Mutations in an antibody Fv against a VapC family toxin

The target was a type II toxin-antitoxin system VapC family toxin from a Chloroflexota bacterium.

Target sequence (residues cited without a prefix): MTAYIDSSAILAIEFREDGYQGVLDRIGEHEDIVASNLVEAEIRAATAREQRTFNQPLHSNITWIYTNRPLTNEFDRVLRVGYLRGADLWHVAVALYASPDPSQISFITLDTRQRNVARELGFQT

Starting Fv (heavy chain H: and light chain L:, each numbered sequentially): VH: QVQLQESGPELVKPGASVKISCKASGYTYKYDDMSWVKQSNGKSLEWIGIINFLFLSANYNQKFKGKATLTVDQASSTAYMQLNSLTSEDSAVYYCVRIIWSSKQYFYWGQGTTLTVSS VL: DIVLTQSPSSIYASLGERVTLTCKASQDVDDWLNWFQQKPGKSPKTLIYRASNLMDGVPSRFSGGGSGQDYSLTISSLEFEDIGIYYCLQYSSVPWTFGGGTRLEIK

Folding the sequences together gives this model.
């Protein structure tokens, strides 16, 4: 089983913020963790804003998704279901880009609106 | 069937450093946490910090920042804790605690490493 | 830091007696609370995770309960092997914190 992990979930583990335990439980049920290459930018920005040291790249066992075309069709599919702002929209769209059958992918996020949209698209949440 | 083996007892002088190891056997899981706990006088328990095998990032109790350094060798499923600038107040039993996260959470304690700091 | 207050500090009970230990948190820990047992000279053994879930291999006479700030561990029928110190641990937020322990002894 594959899980797409969004930046909000990664930050919760990194900083041990509210909800971190649930994210770790979800990750523990999966063999493969995938994420957008946008995640590094988001994590580094958050780390810099908090004036913390970025100790290591997020590279270990995460499989990075690099898109090779515009995601216009994926954005349209997401927005027909519900509104998401920029980066949240991007993450759901990349998960659709990566999987022809979203029912085979868990979408791991701490954002309730993003989770609801992912569920309506057929992701496991 | 996760078993944790900590390195053996240490007798050291003040000012020295020590590195305690905690090796997991029977099962290698790359999404786990390894936490470290200090027990003083057979009673008082203090959380030192935690390191995640997936992200290789450590989170420390503020009290132990600068005292303890946590690292992991994923290939050997071994966690390490280095304690620096030892004083008699660092004499304690140190436990590693492996947390396997899933729908069932597993918290496994090592056997403990006794550290004695004496002049 | 979240303070965990365990009570009573000691229990002196008879074999077969029902025993209840409590752990009060200074704030809501949302069931992210463990109970563990430490027998004399031994390493700790986790009994209960996430407030009420029994670890594999732990006898069914142990149970956990409560929510929010107020948690309990119950031994339905005390046995000789249950002698030791019982601790609660919260992992809701860092730093993780422990209760002071409840010592359980047989009359």
């Amino acid at each position: 089983m594959t899980a797409y992990i969004d930046s909000s979930a990664i930050l919760a583990i990194e900083f041990r913020e509210d909800g971190y335990q649930g994210v770790l439980d979800r990750i523990g049920e999966h063999e493969d963790i995938v994420a957008s290459n946008l995640v590094e930018a988001e994590i580094r920005a958050a780390t810099a804003r908090e004036q913390r040291t970025f100790n290591q790249p997020l590279h270990s066992n995460i499989t990075w998704i690099y898109t090779n075309r515009p995601l216009t069709n994926e954005f349209d599919r997401v927005l027909r279901v519900g509104y998401l702002r920029g980066a949240d929209l991007w993450h759901v769209a990349v998960a659709l880009y990566a999987s022809p059958d979203p029912s085979q992918i868990s979408f791991i996020t701490l954002d309730t609106r993003q989770r609801n949209v992912a569920r309506e698209l057929g992701f496991q949440t | 069937q996760v078993q944790l083996q900590e390195s053996g007892p240490e007798l050291v002088k003040p000012g020295a450093s020590v590195k305690i190891s905690c090796k997991a056997s029977g099962y290698t899981y790359k999404y786990d946490d390894m936490s470290w706990v200090k027990q003083s006088n057979g009673k008082s328990l203090e959380w030192i910090g935690i390191i995640n095998f997936l992200f290789l990032s450590a989170n420390y109790n503020q009290k132990f920042k600068g005292k303890a350094t946590l690292t992991v060798d994923q290939a050997s499923s071994t966690a390490y804790m280095q304690l620096n600038s030892l004083t008699s107040e660092d004499s304690a039993v140190y436990y590693c605690v492996r947390i396997i996260w899933s729908s069932k959470q597993y918290f496994y304690w090592g056997q403990g490493t006794t550290l004695t700091v004496s002049s | 830091d979240i303070v965990l207050t365990q009570s009573p500090s000691s229990i002196y009970a008879s074999l077969g007696e029902r025993v209840t230990l409590t752990c009060k948190a200074s704030q809501d820990v949302d069931d992210w609370l463990n109970w563990f047992q430490q027998k004399p000279g031994k390493s700790p053994k986790t009994l209960i995770y996430r407030a009420s879930n029994l670890m594999d291999g732990v006898p069914s006479r142990f149970s956990g309960g409560g929510s929010g700030q107020d948690y309990s561990l119950t031994i339905s029928s005390l046995e000789f092997e249950d002698i030791g110190i019982y601790y609660c641990l919260q992992y809701s937020s860092v730093p993780w914190t422990f209760g002071g322990g409840t010592r359980l002894e047989i009359k």

All structures and binding changes were computed, not measured, and reflect how a structure prediction model rated each variant's interface.

The first design carried H:S57->L/H:N59->D/H:S103->N/L:Y91->F. H:S57 had hydrogen-bonded to E14, H:N59 lay against R16, H:S103 bonded to E29, and L:Y91 contacted Q21, with backbone bonds to Y20 and Q21. Predicted affinity decreased sharply, and no reliable binding pose emerged. Leucine cannot supply serine's hydroxyl bond, though any of the four mutations could have been responsible.

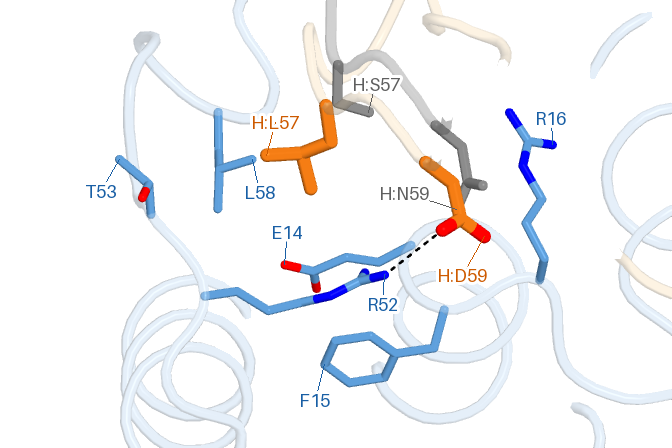
H:N59->D and H:S57->L near target E14, F15 and R16, with old side chains gray, new ones orange and target residues blue. Each close-up shows one of several predicted models, with close polar atoms joined by dashes; the text goes by what most predictions agree on, which may be fewer bonds.

Again from the starting Fv, H:I50->F/H:L54->Q/H:S102->E/L:S92->G altered contacts with R16, N61, D25/E29 (only grazed) and Q21, respectively. The combination was predicted to impair binding severely, leaving the pose uncertain. A glutamate beside the acidic D25 and E29 may have been repelled.

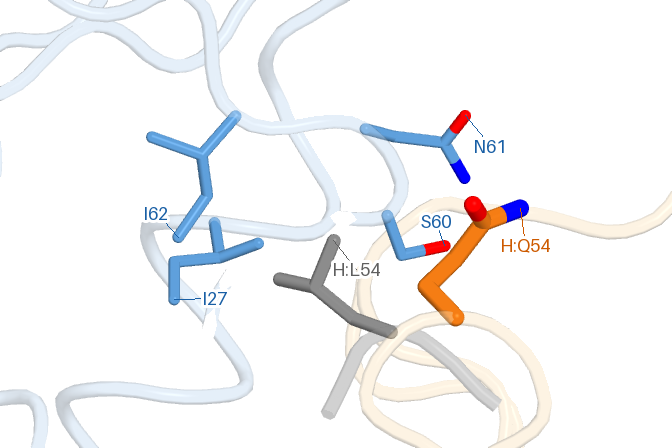
H:L54->Q near target I27, S60, N61 and I62, overlaid on the earlier pose.

In H:Y31->K/H:L56->G/H:S57->R, the tyrosine had packed against I27, E31 and I33 and bonded to the E31 backbone. H:L56 had brushed Q56, and H:S57 bonded to E14. A large decrease in predicted affinity followed, with no dependable pose. Trading an aromatic ring for a charge beside two target isoleucines was one plausible cause.

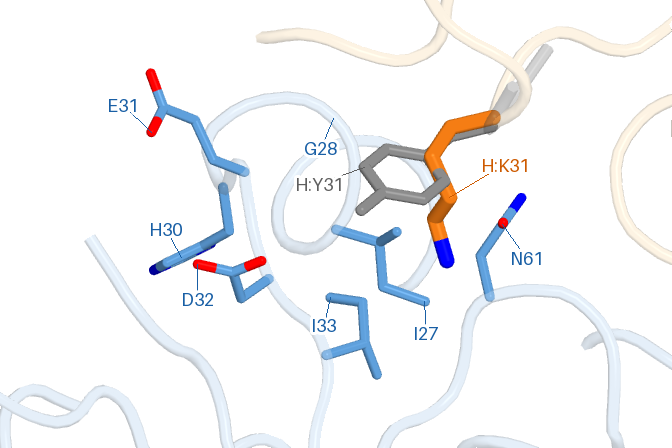
H:Y31->K near target I27, E31 and I33, overlaid on the earlier pose.

The next design was H:K30->R/H:D33->I/H:S102->N/L:S92->D. H:K30 had rested on N61, H:D33 formed a salt bridge with R16, H:S102 lay at the edge of D25 and E29, and the L:S92 backbone bonded to Q21. Predicted binding was greatly impaired, and the model could not place the Fv reliably. Isoleucine cannot pair with the charge of R16, which probably contributed.

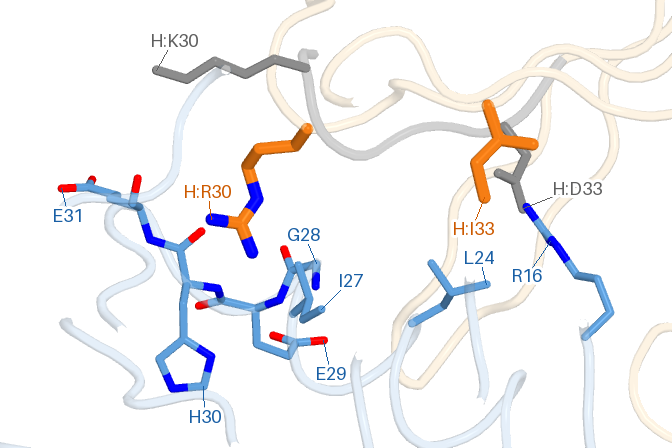
H:K30->R and H:D33->I near target R16, I27 and E31, overlaid on the earlier pose.

H:Y31->I/H:I50->K replaced the CDR-H1 ring on I27, E31 and I33 and the CDR-H2 side chain against R16. Predicted affinity fell steeply, without a well-defined complex. Lysine would put a positive charge beside the arginine, while isoleucine lacks the reach and hydroxyl of tyrosine.

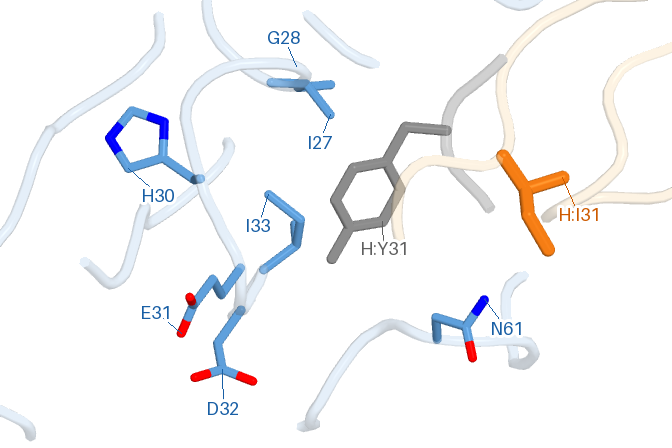
H:Y31->I near target I27, E31 and I33, overlaid on the earlier pose.

Before H:L56->Q/H:N59->R/L:S92->T, these positions had made slight contact with Q56, packing with R16 and a backbone bond to Q21. This design was also predicted to impair binding heavily and had no trustworthy pose. Repulsion between the new arginine and R16 was a possible factor.

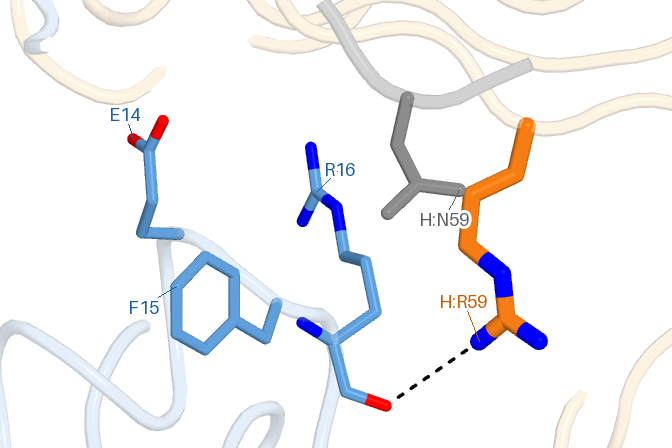
H:N59->R near target E14, F15 and R16.

H:L54->I/H:N59->G/H:S102->T/L:S92->T changed residues that met N61, R16, the fringe of D25/E29, and Q21, in that order. Predicted affinity was far below that of the starting Fv, which remained the best design so far. The pose was unresolved. Glycine removed a side chain from R16, and three beta-branched residues may have strained the loops.

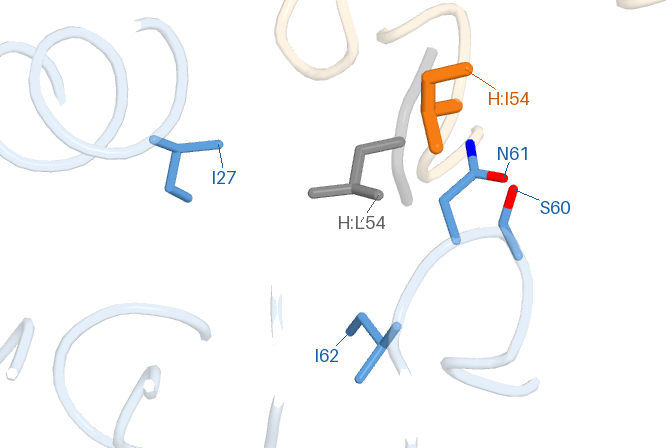
H:L54->I near target I27, S60, N61 and I62, overlaid on the earlier pose.

In H:S102->G/L:W32->Y, the CDR-H3 serine had only skimmed D25 and E29, and the CDR-L1 tryptophan had packed against Q21. Predicted affinity increased, and both mutations were carried forward. H:G102 made a backbone hydrogen bond to D25, while L:Y32 preserved the Q21 contact. Glycine may have let the loop settle closer to the target helix, although the two effects were not separated.

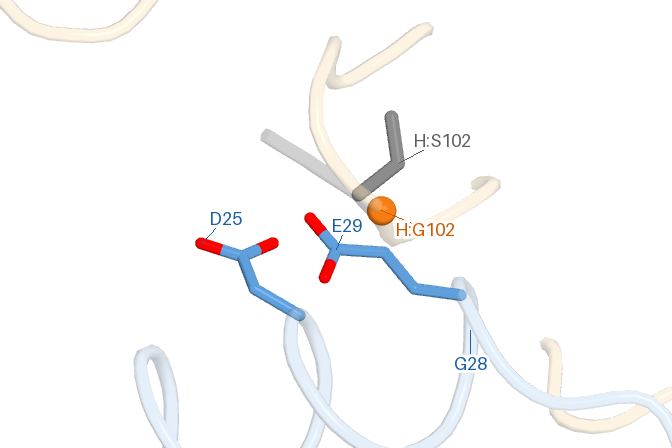
H:S102->G near target D25, G28 and E29.

Onto that design went H:L54->F/H:F107->W/L:S92->Y. H:L54 had touched N61, H:F107 had no stable target contact, and L:S92 bonded to Q21 through its backbone. The set was predicted to improve binding and became the best design so far. H:F54 packed against I33, N61 and I62 and made a backbone bond to N61. H:W107 still had no steady contact, and L:Y92 kept the Q21 bond. Nearby, H:F55 gained packing with I27 and a backbone bond to N55, and H:Y31 bonded to the backbone of target H30, while H:S57 lost its bond to E14. Fuller coverage of the target's isoleucines by aromatic rings was the likeliest explanation.

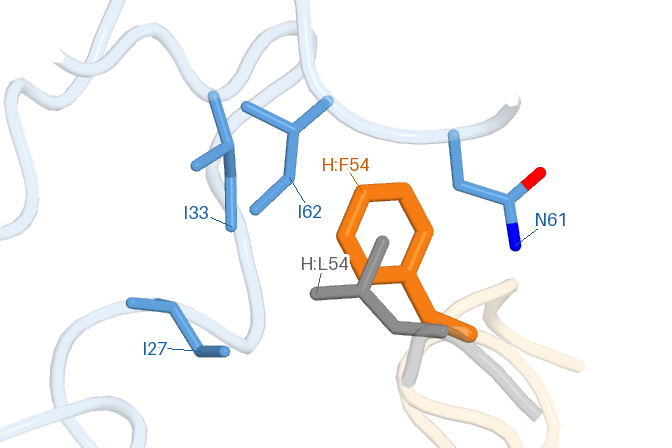
H:L54->F near target I27, I33, N61 and I62.

H:Y31->I/H:G102->S followed. The tyrosine had covered target I27, H30 and I33 and bonded to the H30 backbone, and the glycine had bonded to D25. Predicted affinity decreased relative to the best design so far. H:I31 reached only I27 and G28, whereas H:S102 retained the backbone bond to D25. That bond therefore did not require glycine, and the lost tyrosine contacts seemed the more probable cause.

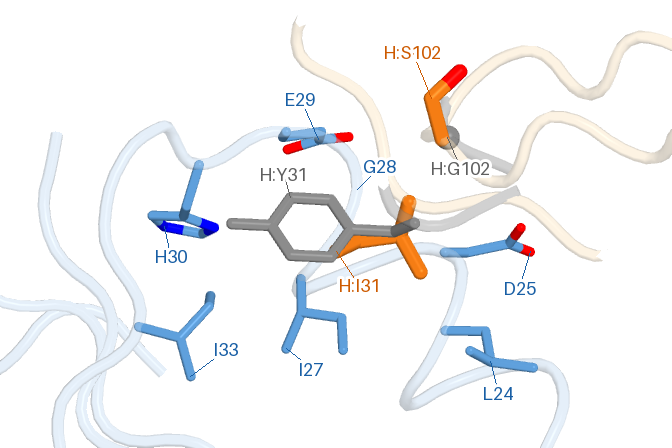
H:Y31->I and H:G102->S near target D25, I27, G28, H30 and I33.

In H:N52->D/H:F55->I/H:S57->N/L:Y92->H, the phenylalanine had packed against I5, I13, I27 and L58 and made a backbone bond to N55. H:N52 had grazed R16 and L24, H:S57 rested on E14, and L:Y92 bonded to Q21. The mutations were predicted to impair binding greatly. H:I55 packed only against I13 and E14, H:D52 stayed marginal, and H:Y31 lost its bond to target H30. H:N57 bonded to the E14 backbone, H:F53 gained a backbone bond to N61, H:F54 reached I5 and I13, and L:H92 kept the Q21 bond. These contacts apparently could not offset the loss of the ring from the hydrophobic patch.

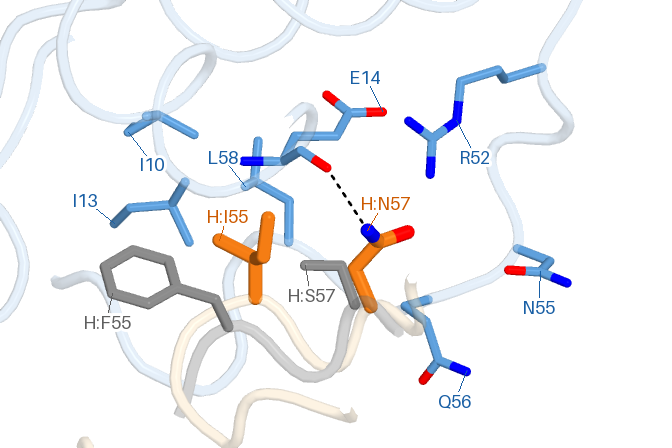
H:F55->I and H:S57->N near target I10, I13, E14, N55 and L58.

H:D33->W/H:W101->M replaced the salt-bridge partner of R16 and the CDR-H3 indole lying across Q21, L24 and D25. Predicted affinity dropped sharply, and no reliable pose remained. Losing the charge pair, the broad packing surface or both could account for this.

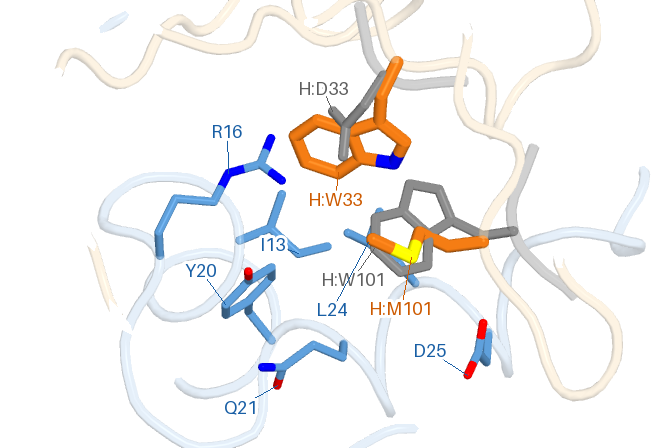
H:W101->M and H:D33->W near target R16, Q21, L24 and D25, overlaid on the earlier pose.

With H:I50->A/H:N52->M/H:L56->N/L:Y92->F, the affected contacts were packing on R16, a light touch on R16 and L24, packing on P57, and the backbone bond to Q21. The predicted loss of affinity was large. H:A50 scarcely reached R16, H:M52 packed against L24, and H:N56 and L:F92 kept their predecessors' contacts. Poorer packing around R16 may have mattered, but the contacts did not explain the size of the decrease.

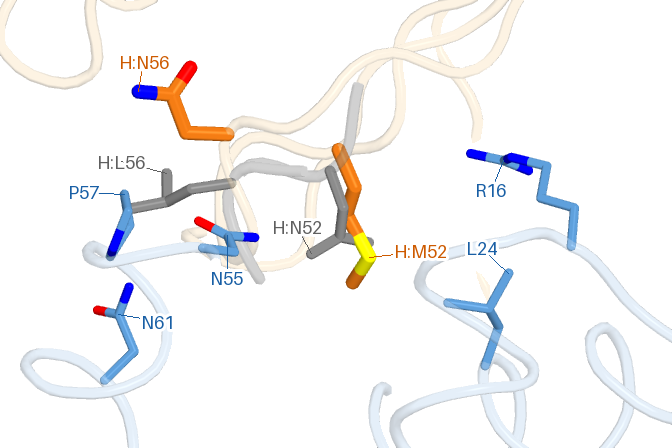
H:L56->N and H:N52->M near target R16, L24 and P57.

In H:Y29->S/H:S57->A/H:Y106->N/L:D31->G, only H:S57, resting on E14, had a stable target contact in the best design so far. Predicted affinity increased, and all four mutations were retained. H:A57 still packed against E14, the other three made no steady contact, and H:F55 lost its contact with L58. These changes offered no clear reason for the gain, which may have come indirectly from loop shape.

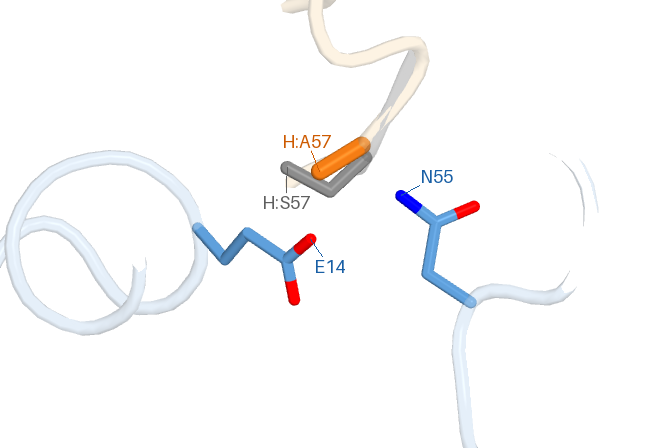
H:S57->A near target E14 and N55.

Applied to that design, H:D33->Y/H:N52->F put aromatic rings in place of the aspartate paired with R16 and the asparagine bordering R16 and L24. Binding was predicted to be severely impaired, with no dependable pose. As with the other H:D33 replacements, the salt bridge could not form, and two rings may also have crowded the arginine.

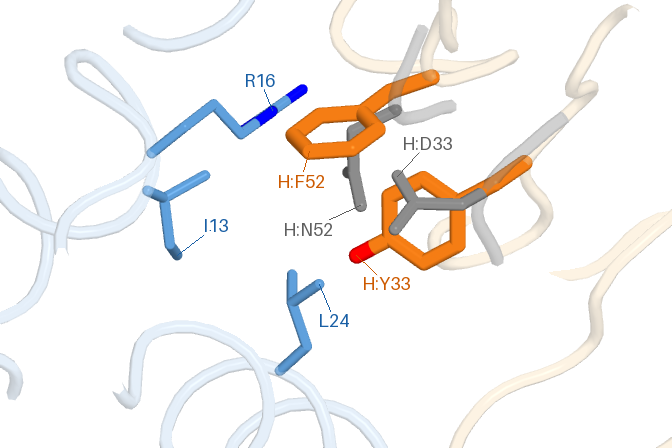
H:N52->F and H:D33->Y near target I13, R16 and L24.

In H:Y31->F/H:L56->E/L:Y92->Q, H:Y31 had packed against target I27, H30 and I33 and bonded to the backbones of H30 and E31. H:L56 had rested on P57, and L:Y92 bonded to Q21. Predicted affinity decreased greatly, and the pose became uncertain. Phenylalanine lacks the hydroxyl that probably made those H30 and E31 bonds, although a new charge against P57 could also have contributed.

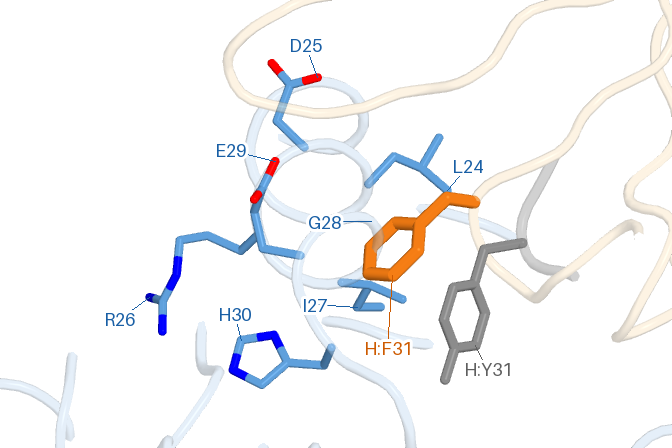
H:Y31->F near target I27, G28 and H30, overlaid on the earlier pose.

The best design overall combined H:Y29->S/H:L54->F/H:S57->A/H:S102->G/H:Y106->N/H:F107->W with L:D31->G/L:W32->Y/L:S92->Y. Its predicted affinity was far above that of the starting Fv, and its interface was modelled with confidence.

Its sequence was: VH: QVQLQESGPELVKPGASVKISCKASGYTSKYDDMSWVKQSNGKSLEWIGIINFFFLAANYNQKFKGKATLTVDQASSTAYMQLNSLTSEDSAVYYCVRIIWGSKQNWYWGQGTTLTVSS VL: DIVLTQSPSSIYASLGERVTLTCKASQDVDGYLNWFQQKPGKSPKTLIYRASNLMDGVPSRFSGGGSGQDYSLTISSLEFEDIGIYYCLQYYSVPWTFGGGTRLEIK

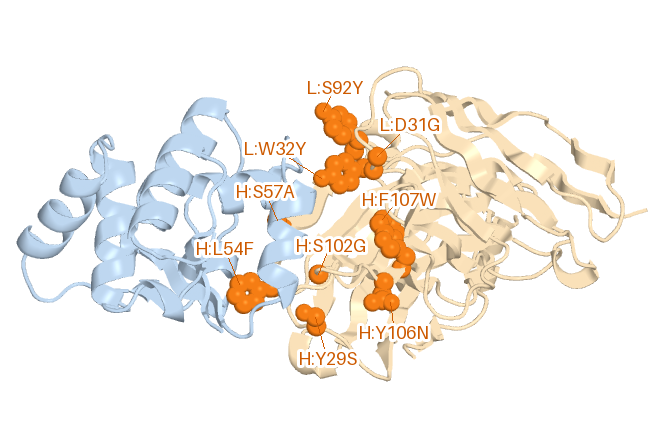
The whole final complex, with the target pale blue, the Fv pale orange and side chains that differ from the start as orange spheres.

The predictions favored aromatic side chains over the target's hydrophobic patch of I13, I27, I33 and I62: phenylalanine at H:54 and H:55, and tyrosine at H:31, which also bonded to the target backbone. At R16 they favored the H:D33 salt bridge, flanked by H:I50, H:N59 and L:V94. Along the helical stretch from Y20 to E29, the best design used rings at H:W101, L:Y32 and L:Y91 for packing, and H:G102, H:S103 and H:Q105 for hydrogen bonds to D25 and E29. L:W96 bonded to Y20, L:92 reached Q21 through its backbone, and H:K30 paired with D32. Small residues suited H:57 and H:102.

Because mutations were always combined, these preferences remained inferences. The predictions argued against replacing H:Y31, H:D33 or H:F55, adding positive charge beside R16 or negative charge beside D25 and E29, and enlarging the side chains at H:52 or H:57.